An aspartate on a loop beside a patch of hydrophobic strand residues marks the binding site on our target, a MoaD/ThiS family protein from Pontibacillus. The binder is a nanobody. All structures and outcomes here are computed predictions, and real binding may differ.

Target: MVKVLLLAQFQEAAGRESVEMEAGGQTVAHVKSTLKENYNVLDLDHAQVTVNDEYKDMDTELSDGDTVAFIPPQS

Starting nanobody: QVQLQESGGGLVQPGGSLRLSCAASGSIFSIRMMGWYRQVPGKERELVATIFSSGNTYFADSARGRFTISRGNAKNTVYLQMNNLKPEDTAVYYCWSASYSDRVTFTWGQGTQVTVSS

Folding the sequences together gives this model.
């Protein structure tokens, strides 16, 4: 299981502060797709992401127990 | 359970500075991030700043370059230093924290008023 934290507008869109999902062995991009499809979080195209509190890119591979946070984009 | 206590709000003139404090108590060892939201009545909350347990930070565009966020020695107190304040910064500022355990738990403070009068 991966824990996904939703900040700012992403939290409002999902109606919840976090979700858990099966994403071990998958990428951050997979988590993004799941949030769009299953949790109605659609404004993720420009979001920043952290994995275990470190900024990462969308092709970062995840392991069970990882914490992923989606953060509003910087302009 | 985590509990949050904000302080440091008040009235300040444009261009002035304030430092907000947020002290966490209770089950503080599982806190992974802390930060600040702000809300103007009748508007949605805006994420202002976040500090992670790693030391990484995030700032909203409206705050970047003017605000800094830091932790106290025990890592259970977070400070938001707000410089060059503008009337647009007038809001209730809420401390929040996210804790890791079997699940992620968000905790919110009661808020502290910041007023920047023209």
């Amino acid at each position: 299981m991966v824990k996904v934290l939703l900040l700012a507008q992403f939290q409002e869109a999902a109606g919840r502060e976090s979700v858990e999902m099966e994403a071990g062995g998958q990428t951050v991009a997979h988590v993004k797709s799941t949030l769009k499809e299953n949790y109605n979080v659609l404004d993720l195209d420009h979001a920043q992401v952290t994995v275990n509190d470190e900024y990462k890119d969308m092709d970062t591979e995840l392991s069970d127990g990882d914490t992923v946070a989606f953060i509003p984009p910087q302009s | 359970q985590v509990q949050l206590q904000e302080s440091g709000g008040g009235l300040v003139q444009p261009g002035g500075s304030l430092r907000l404090s947020c002290a966490a108590s209770g089950s503080i060892f599982s806190i992974r991030m802390m930060g600040w939201y702000r809300q103007v009545p009748g508007k949605e909350r805006e994420l202002v700043a976040t500090i992670f347990s790693s030391g990484n930070t995030y700032f909203a565009d409206s705050a970047r370059g003017r605000f800094t966020i830091s932790r106290g020695n025990a890592k259970n107190t977070v400070y938001l230093q707000m410089n060059n304040l503008k009337p647009e910064d007038t809001a209730v500022y809420y401390c929040w924290s996210a804790s890791y355990s079997d699940r992620v738990t968000f905790t919110w403070g009661q808020g502290t008023q910041v007023t920047v009068s023209s």

Numbering is sequential along each chain, not by an antibody scheme, and swaps are always in the binder. The aspartate is the target's D53, which initially meets the binder's R32, F52, S53, S54 and N56. The starting design is our first lead.

## Positions 54, 98 and 102

Are S54->R, A98->Y and D102->S together harmful or helpful? Harmful, the prediction says. S54 hydrogen-bonded to the backbone of the target's D53, while A98 and D102 only grazed the target. The variant cannot be placed reliably; the bulkier arginine or tyrosine may be hard to accommodate.

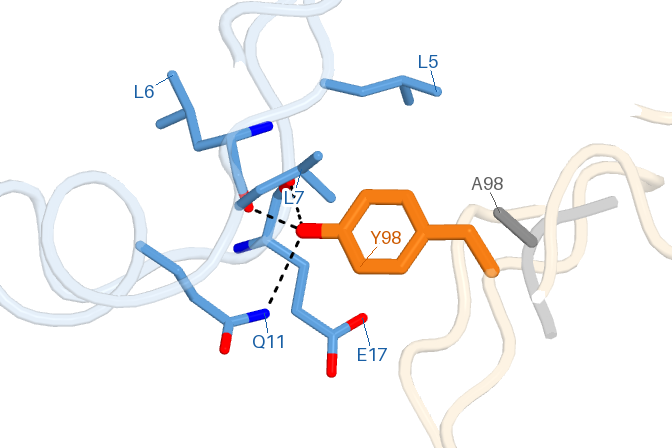
A98->Y near the target's L5, L7 and E17, with the old side chain gray, the new one orange and target residues blue. Here and below, any dashes link polar atoms that lie close in one sampled model; some don't hold up in repeat predictions, and the text doesn't count them.

## Positions 52 and 103

What would you expect F52->N with R103->N to do to binding? Probably weaken it. R103 was peripheral, but F52 lay against the target's T50, D53 and I71. A small polar amide would cover that surface poorly, which may explain why no dependable complex emerges.

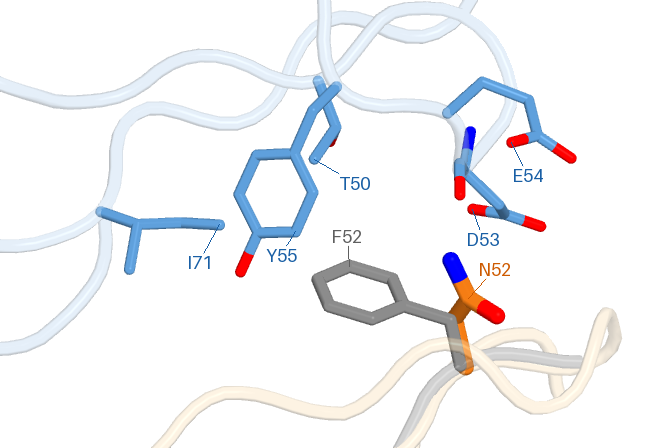
F52->N, overlaid on the earlier pose, near the target's T50, D53 and I71.

## Positions 52 and 59

If we built F52->R with F59->S, would it beat the current lead? Probably not; it is predicted to fall short. F59 only brushed the target's Q74. The placement is again uncertain, suggesting that a flexible, charged chain cannot replace the F52 ring, even near an aspartate.

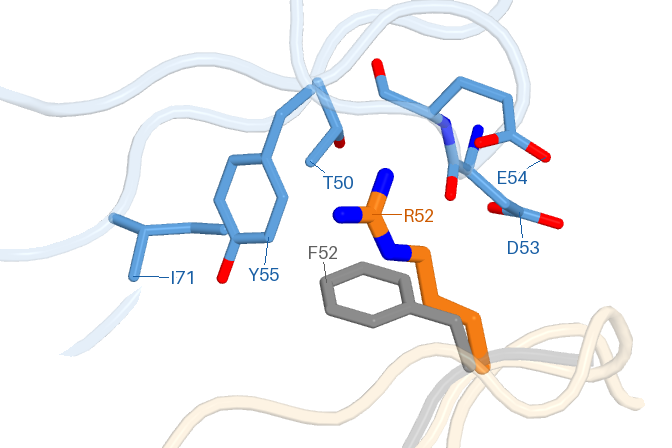
F52->R, overlaid on the earlier pose, near the target's T50, D53 and I71.

## Positions 32, 59 and 99

Weaker or stronger: the binder with R32->G, F59->L and S99->D? Far stronger, by prediction, and all three carry forward in the new lead. The salt bridge from R32 to the target's D53 disappears, but the binder's Y100 now rests against D53 and hydrogen-bonds to it, while its backbone bonds to the target's K3. Perhaps removing the arginine makes room for the tyrosine. L59 also gains a backbone hydrogen bond to the target's Q74, and position 99 still has no lasting contact. No single swap can be credited.

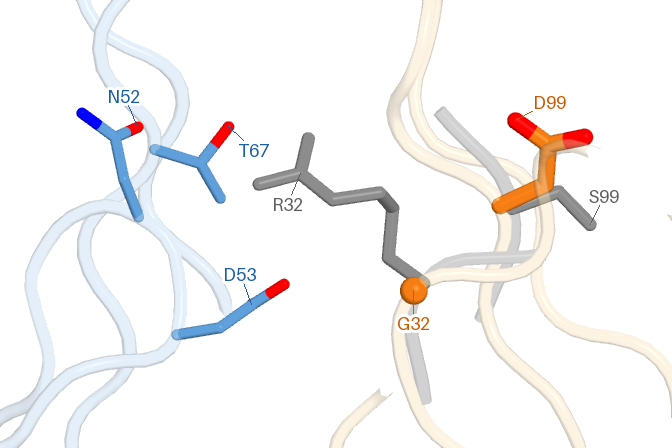
R32->G and S99->D, with the target's N52, D53 and T67.

## Positions 56, 101 and 106

Do N56->R, S101->R and F106->Y help or harm? Apparently they do great harm to predicted binding. N56 hydrogen-bonded to the target's D53 backbone and E54, F106 lay against its L5, L7 and E17, and S101 hardly reached it. Either well-seated position might resist change, but the resulting complex is too uncertain to tell.

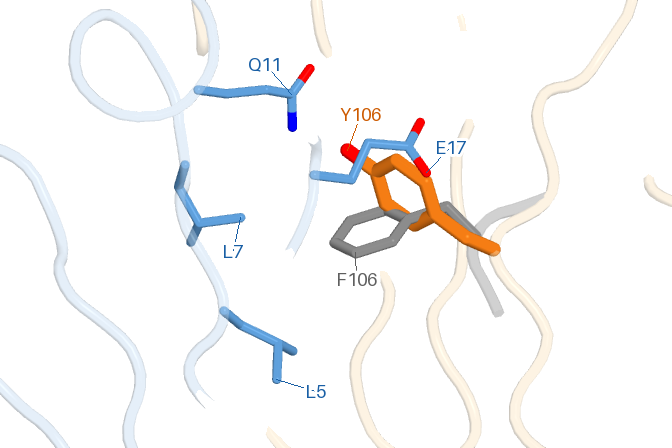
F106->Y, overlaid on the earlier pose, near the target's L5, L7 and E17.

## Positions 54, 100 and 104

What should S54->W, Y100->F and V104->I do to binding? Probably weaken it greatly. Phenylalanine lacks the hydroxyl that Y100 offers the target's D53. The other swaps enlarge side chains already in contact, S54 with the target's D53 and V104 with its K3, L5 and S18. No reliable arrangement is found.

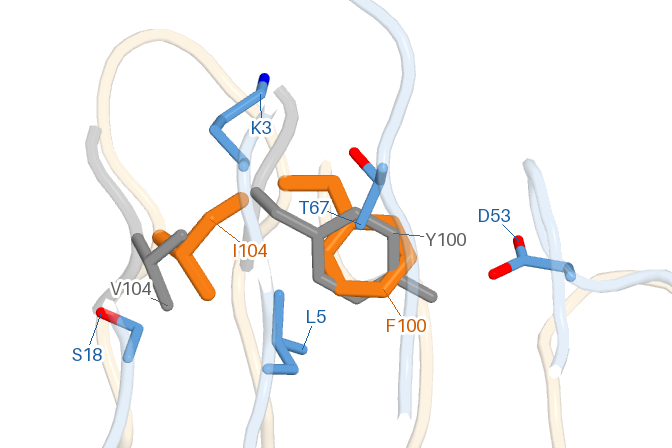
Y100->F and V104->I, overlaid on the earlier pose, with the target's K3, L5, S18 and D53.

## Positions 56 and 100

Would N56->H with Y100->F outbind the current lead? Probably not; it should fall far short. Both original side chains hydrogen-bonded to the target's D53 loop, and the variant has no convincing placement. The missing hydroxyl is again a suspect, though so is the histidine.

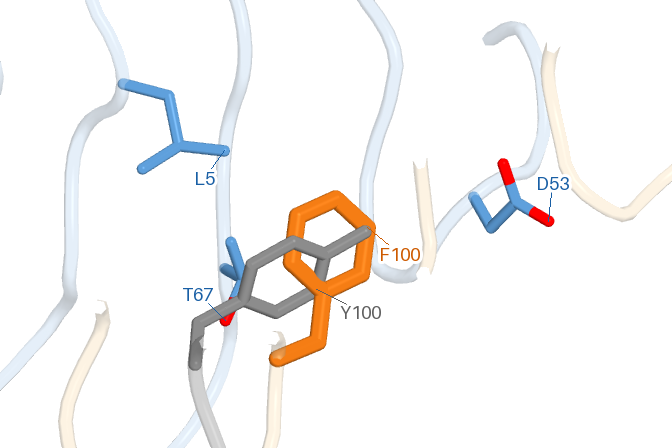
Y100->F, with the target's L5, D53 and T67.

## Positions 28 and 96

Is the binder with I28->T and W96->L weaker or stronger? Stronger, as modelled, so this becomes the current lead. W96 had only slight contact with the target's L7, and neither new residue touches the target steadily. The binder's M33 and L47 lose contact with the target's L5 and L7 respectively, and L59 loses its backbone bond. The contacts do not explain the gain.

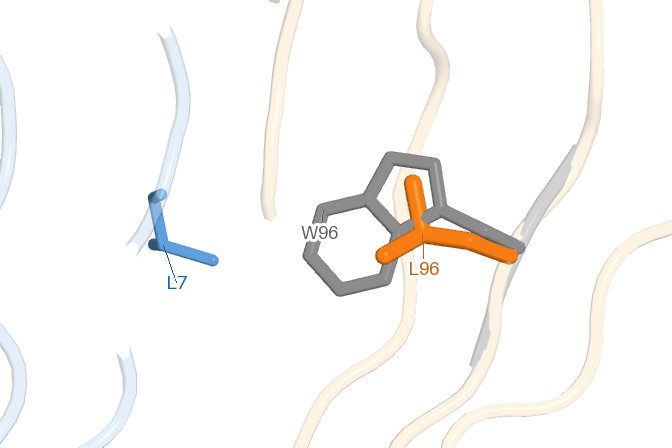
W96->L beside the target's L7.

## Positions 100, 102 and 106

Harmful or helpful: Y100->R, D102->E and F106->Y? Very harmful, it is predicted, and the binding geometry becomes uncertain. Arginine could pair with the target's D53, but may not reproduce the fit of Y100 against its L5 and T67. D102 bonded through its backbone to the target's K3, and tyrosine at 106 would bring a hydroxyl near the target's leucines.

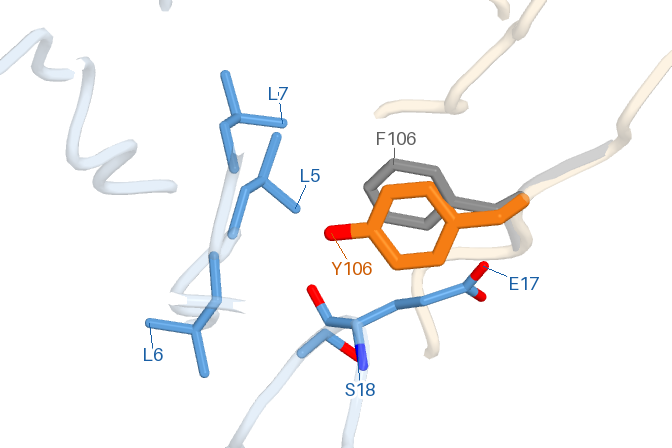
F106->Y, overlaid on the earlier pose, near the target's L5, L7 and E17.

## Positions 50 and 103

How would you expect T50->V and R103->H to affect binding? They probably strengthen it, and both join the current lead. H103 hydrogen-bonds to the target's E20, which arginine only skimmed. The binder's position 50, previously out of steady contact, now lightly meets the target's L7 with a nonpolar side chain. Either change could contribute.

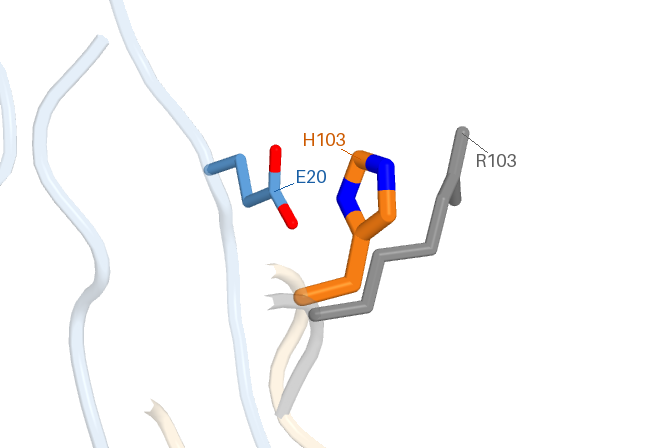
R103->H beside the target's E20.

## Positions 56 and 102

Suppose we made N56->S with D102->V: would it win? Probably not; the prediction is about even, so the current lead stays. Serine keeps the bond to the target's D53 backbone and the contact with its Y55, but loses the bond to its E54. Position 102 loses its backbone bond to the target's K3, while the binder's Y58 gains contact with the target's Q74. The lost bonds seem dispensable or compensated.

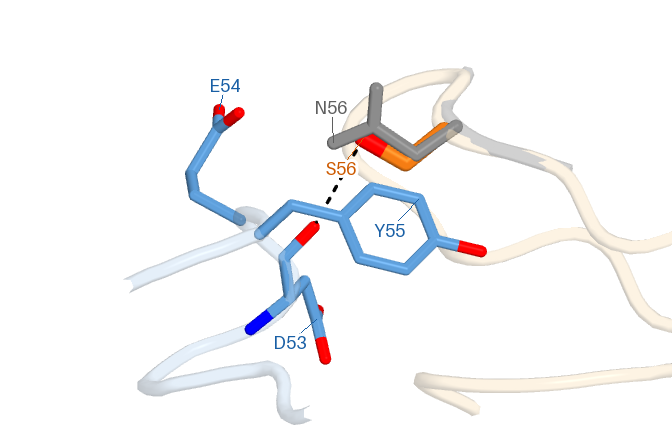
N56->S beside the target's D53, E54 and Y55.

## Positions 52, 59 and 100

Weaker or stronger with F52->L, L59->F and Y100->A? Much weaker, we expect, with no trustworthy complex. L59 had no steady contact, but F52 and Y100 both pressed against the target's D53 and nearby strands. Removing both rings probably leaves too little to cover that surface.

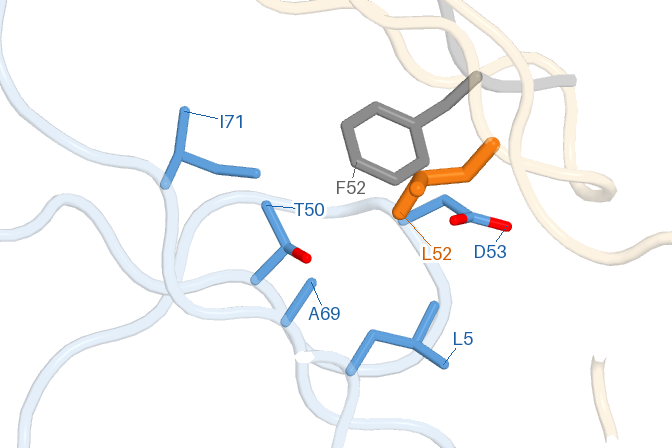
F52->L near the target's T50, D53, A69 and I71.

## Positions 33 and 100

Is M33->E with Y100->E harmful or helpful? Severely harmful, according to the prediction. M33 rested on the target's L7, and Y100 bonded to its D53. Negative charges beside a leucine and an aspartate would suit neither, which may be why the binder finds no settled position.

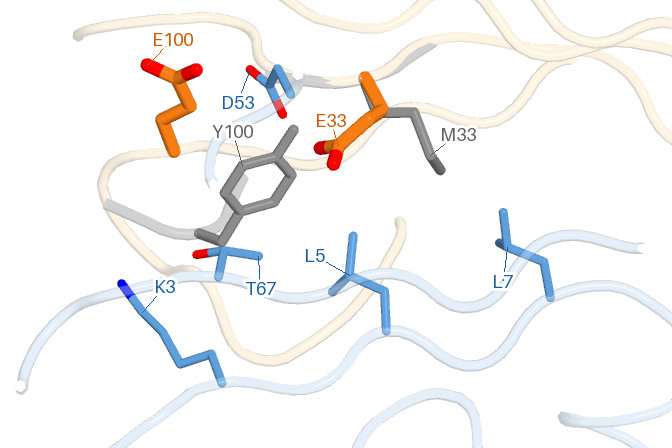
Y100->E and M33->E, overlaid on the earlier pose, with the target's L5, L7 and D53.

## Positions 54 and 102

What do you expect from S54->Y with D102->W? Probably much weaker binding. Y54 lies against the target's D53 and E54 but loses serine's bond to the D53 backbone; W102 keeps its backbone bond to the target's K3. Elsewhere, the binder's S53, T57 and Y58 gain contacts, while N56 loses the target's E54, L47 its P72 and F106 its L7. The added bulk seems to shift the fit.

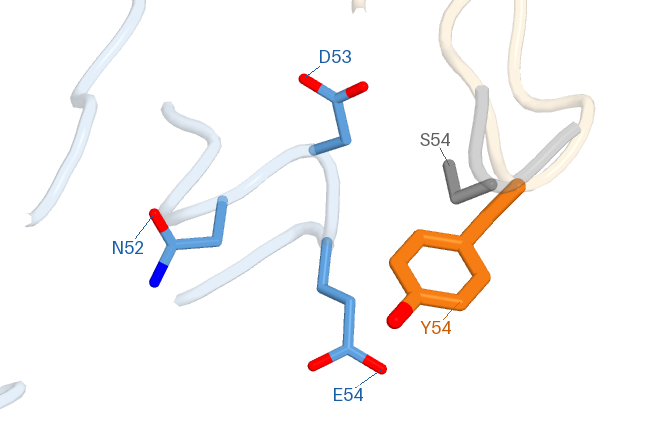
S54->Y beside the target's N52, D53 and E54.

## Positions 56 and 104

Could N56->R with V104->I beat the current lead? Probably not; it is predicted to trail badly. I104 keeps valine's partners. R56 still touches the target's Y55 but bonds to neither its D53 backbone nor E54. The binder's Y100 also sits less closely against D53. These losses may outweigh new contacts from the binder's Y58 and H103.

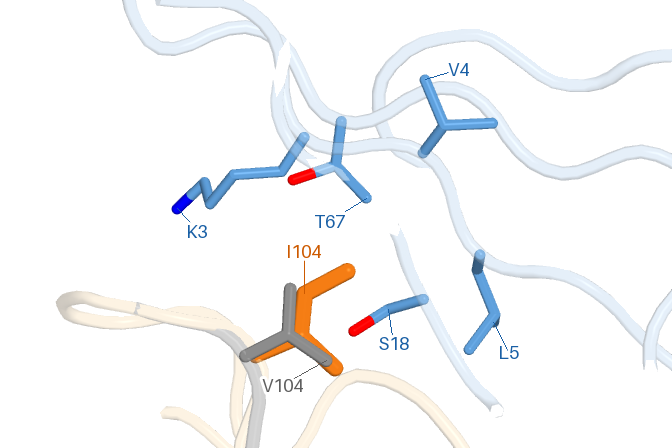
V104->I among the target's K3, L5 and S18.

## Positions 54 and 58

Does binding get weaker or stronger with S54->R and Y58->D? Far weaker, by prediction, and the placement is unreliable. Y58 covered the target's I71 and P72, a nonpolar surface ill suited to aspartate. Arginine may also disrupt the bond from S54 to the target's D53 backbone.

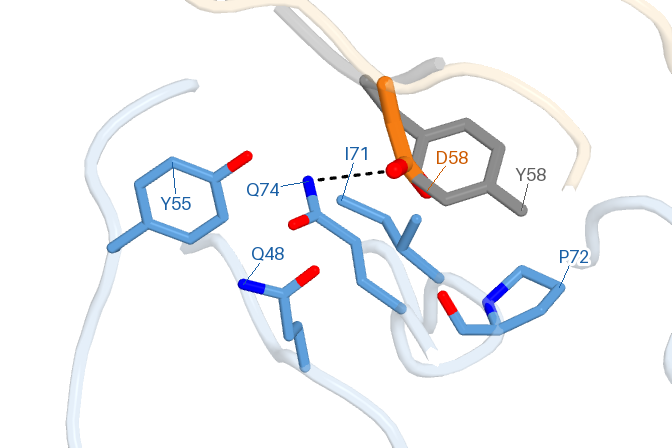
Y58->D, with the target's I71, P72 and Q74.

## Positions 32, 57 and 102

Will G32->T, T57->L and D102->I harm or help? They appear to harm predicted binding greatly. Position 32 still grazes the target's D53, and 57 keeps its backbone bond to the target's Y55. Position 102 loses its bond to the target's K3, as it did without evident cost with valine, and the binder's F52 loses the target's A69. Such modest changes leave the large drop unexplained.

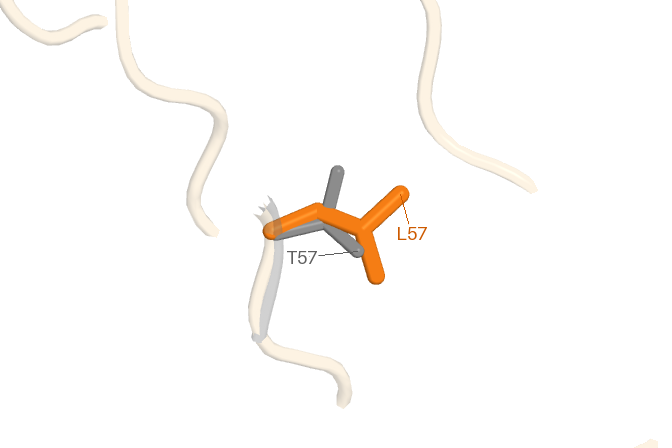
T57->L, with no target residue near enough to be drawn.

## Positions 56 and 103

What might N56->K with H103->N do to binding? Probably weaken it. K56 forms a salt bridge with the target's E54 and still touches its Y55, but gives up the bond to its D53 backbone. N103 loses the bond to the target's E20. The new charge pair apparently does not make up for these losses.

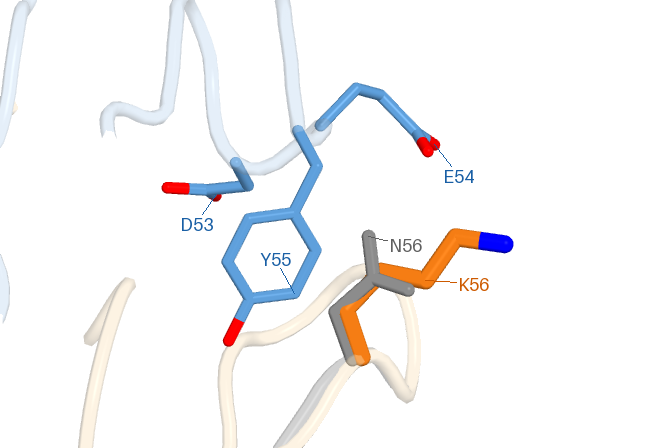
N56->K beside the target's D53, E54 and Y55.

## Positions 52 and 56

Would a binder with F52->Y and N56->F surpass the current lead? Probably not; it should fall far behind. Y52 gains a hydrogen bond to the target's T50 but loses its A69. F56, whose ring cannot replace asparagine's hydrogen bonds, only grazes the target's D53. Losing the hold on that loop is a plausible cause.

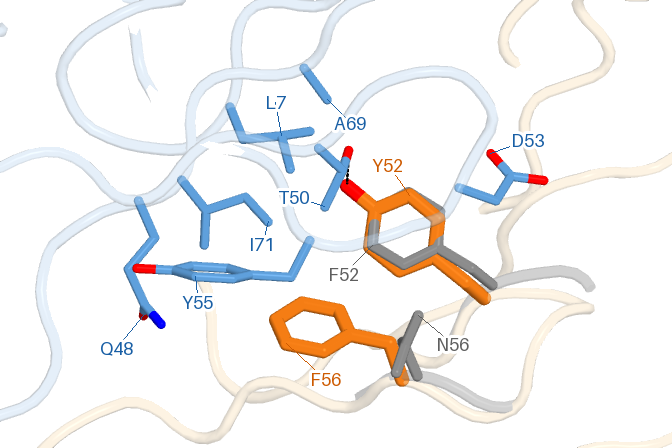
F52->Y and N56->F, with the target's T50, D53, Y55 and I71.

## What this target wants

The best design carries I28->T, R32->G, T50->V, F59->L, W96->L, S99->D and R103->H. Its modelled interface is confident, and it is predicted to bind far better than the start.

Final nanobody: QVQLQESGGGLVQPGGSLRLSCAASGSTFSIGMMGWYRQVPGKERELVAVIFSSGNTYLADSARGRFTISRGNAKNTVYLQMNNLKPEDTAVYYCLSADYSDHVTFTWGQGTQVTVSS

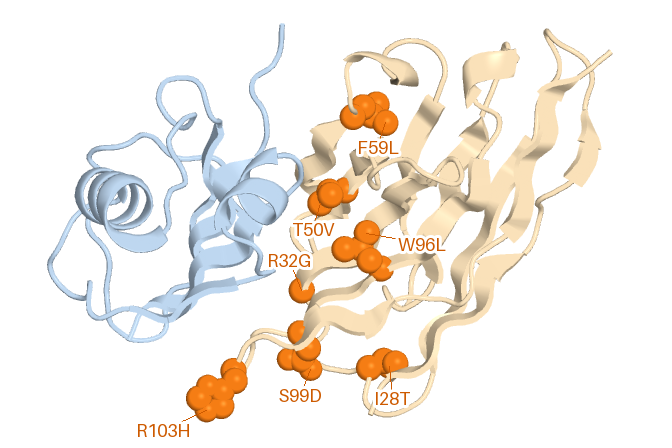
The final complex, with the target pale blue, the binder pale orange and changed side chains as orange spheres.

Because the swaps came in groups, preferences at single positions are inferences. The predictions favor surrounding the target's D53 with uncharged partners: phenylalanine at binder position 52, tyrosine at 100, and small hydrogen-bonding side chains at 53, 54 and 56, with glycine at 32 perhaps leaving room. At 56, asparagine and serine both reach the target's backbone.

They also favor keeping the binder's M33, V104 and F106 over the target's L5 and L7 patch, Y58 over its I71 and P72, and histidine at 103 facing its E20. They weigh against bulk at 54 or 56, any tested replacement of F52 or Y100, and new charges on the nonpolar patches. A salt bridge alone is no promise of better predicted binding here.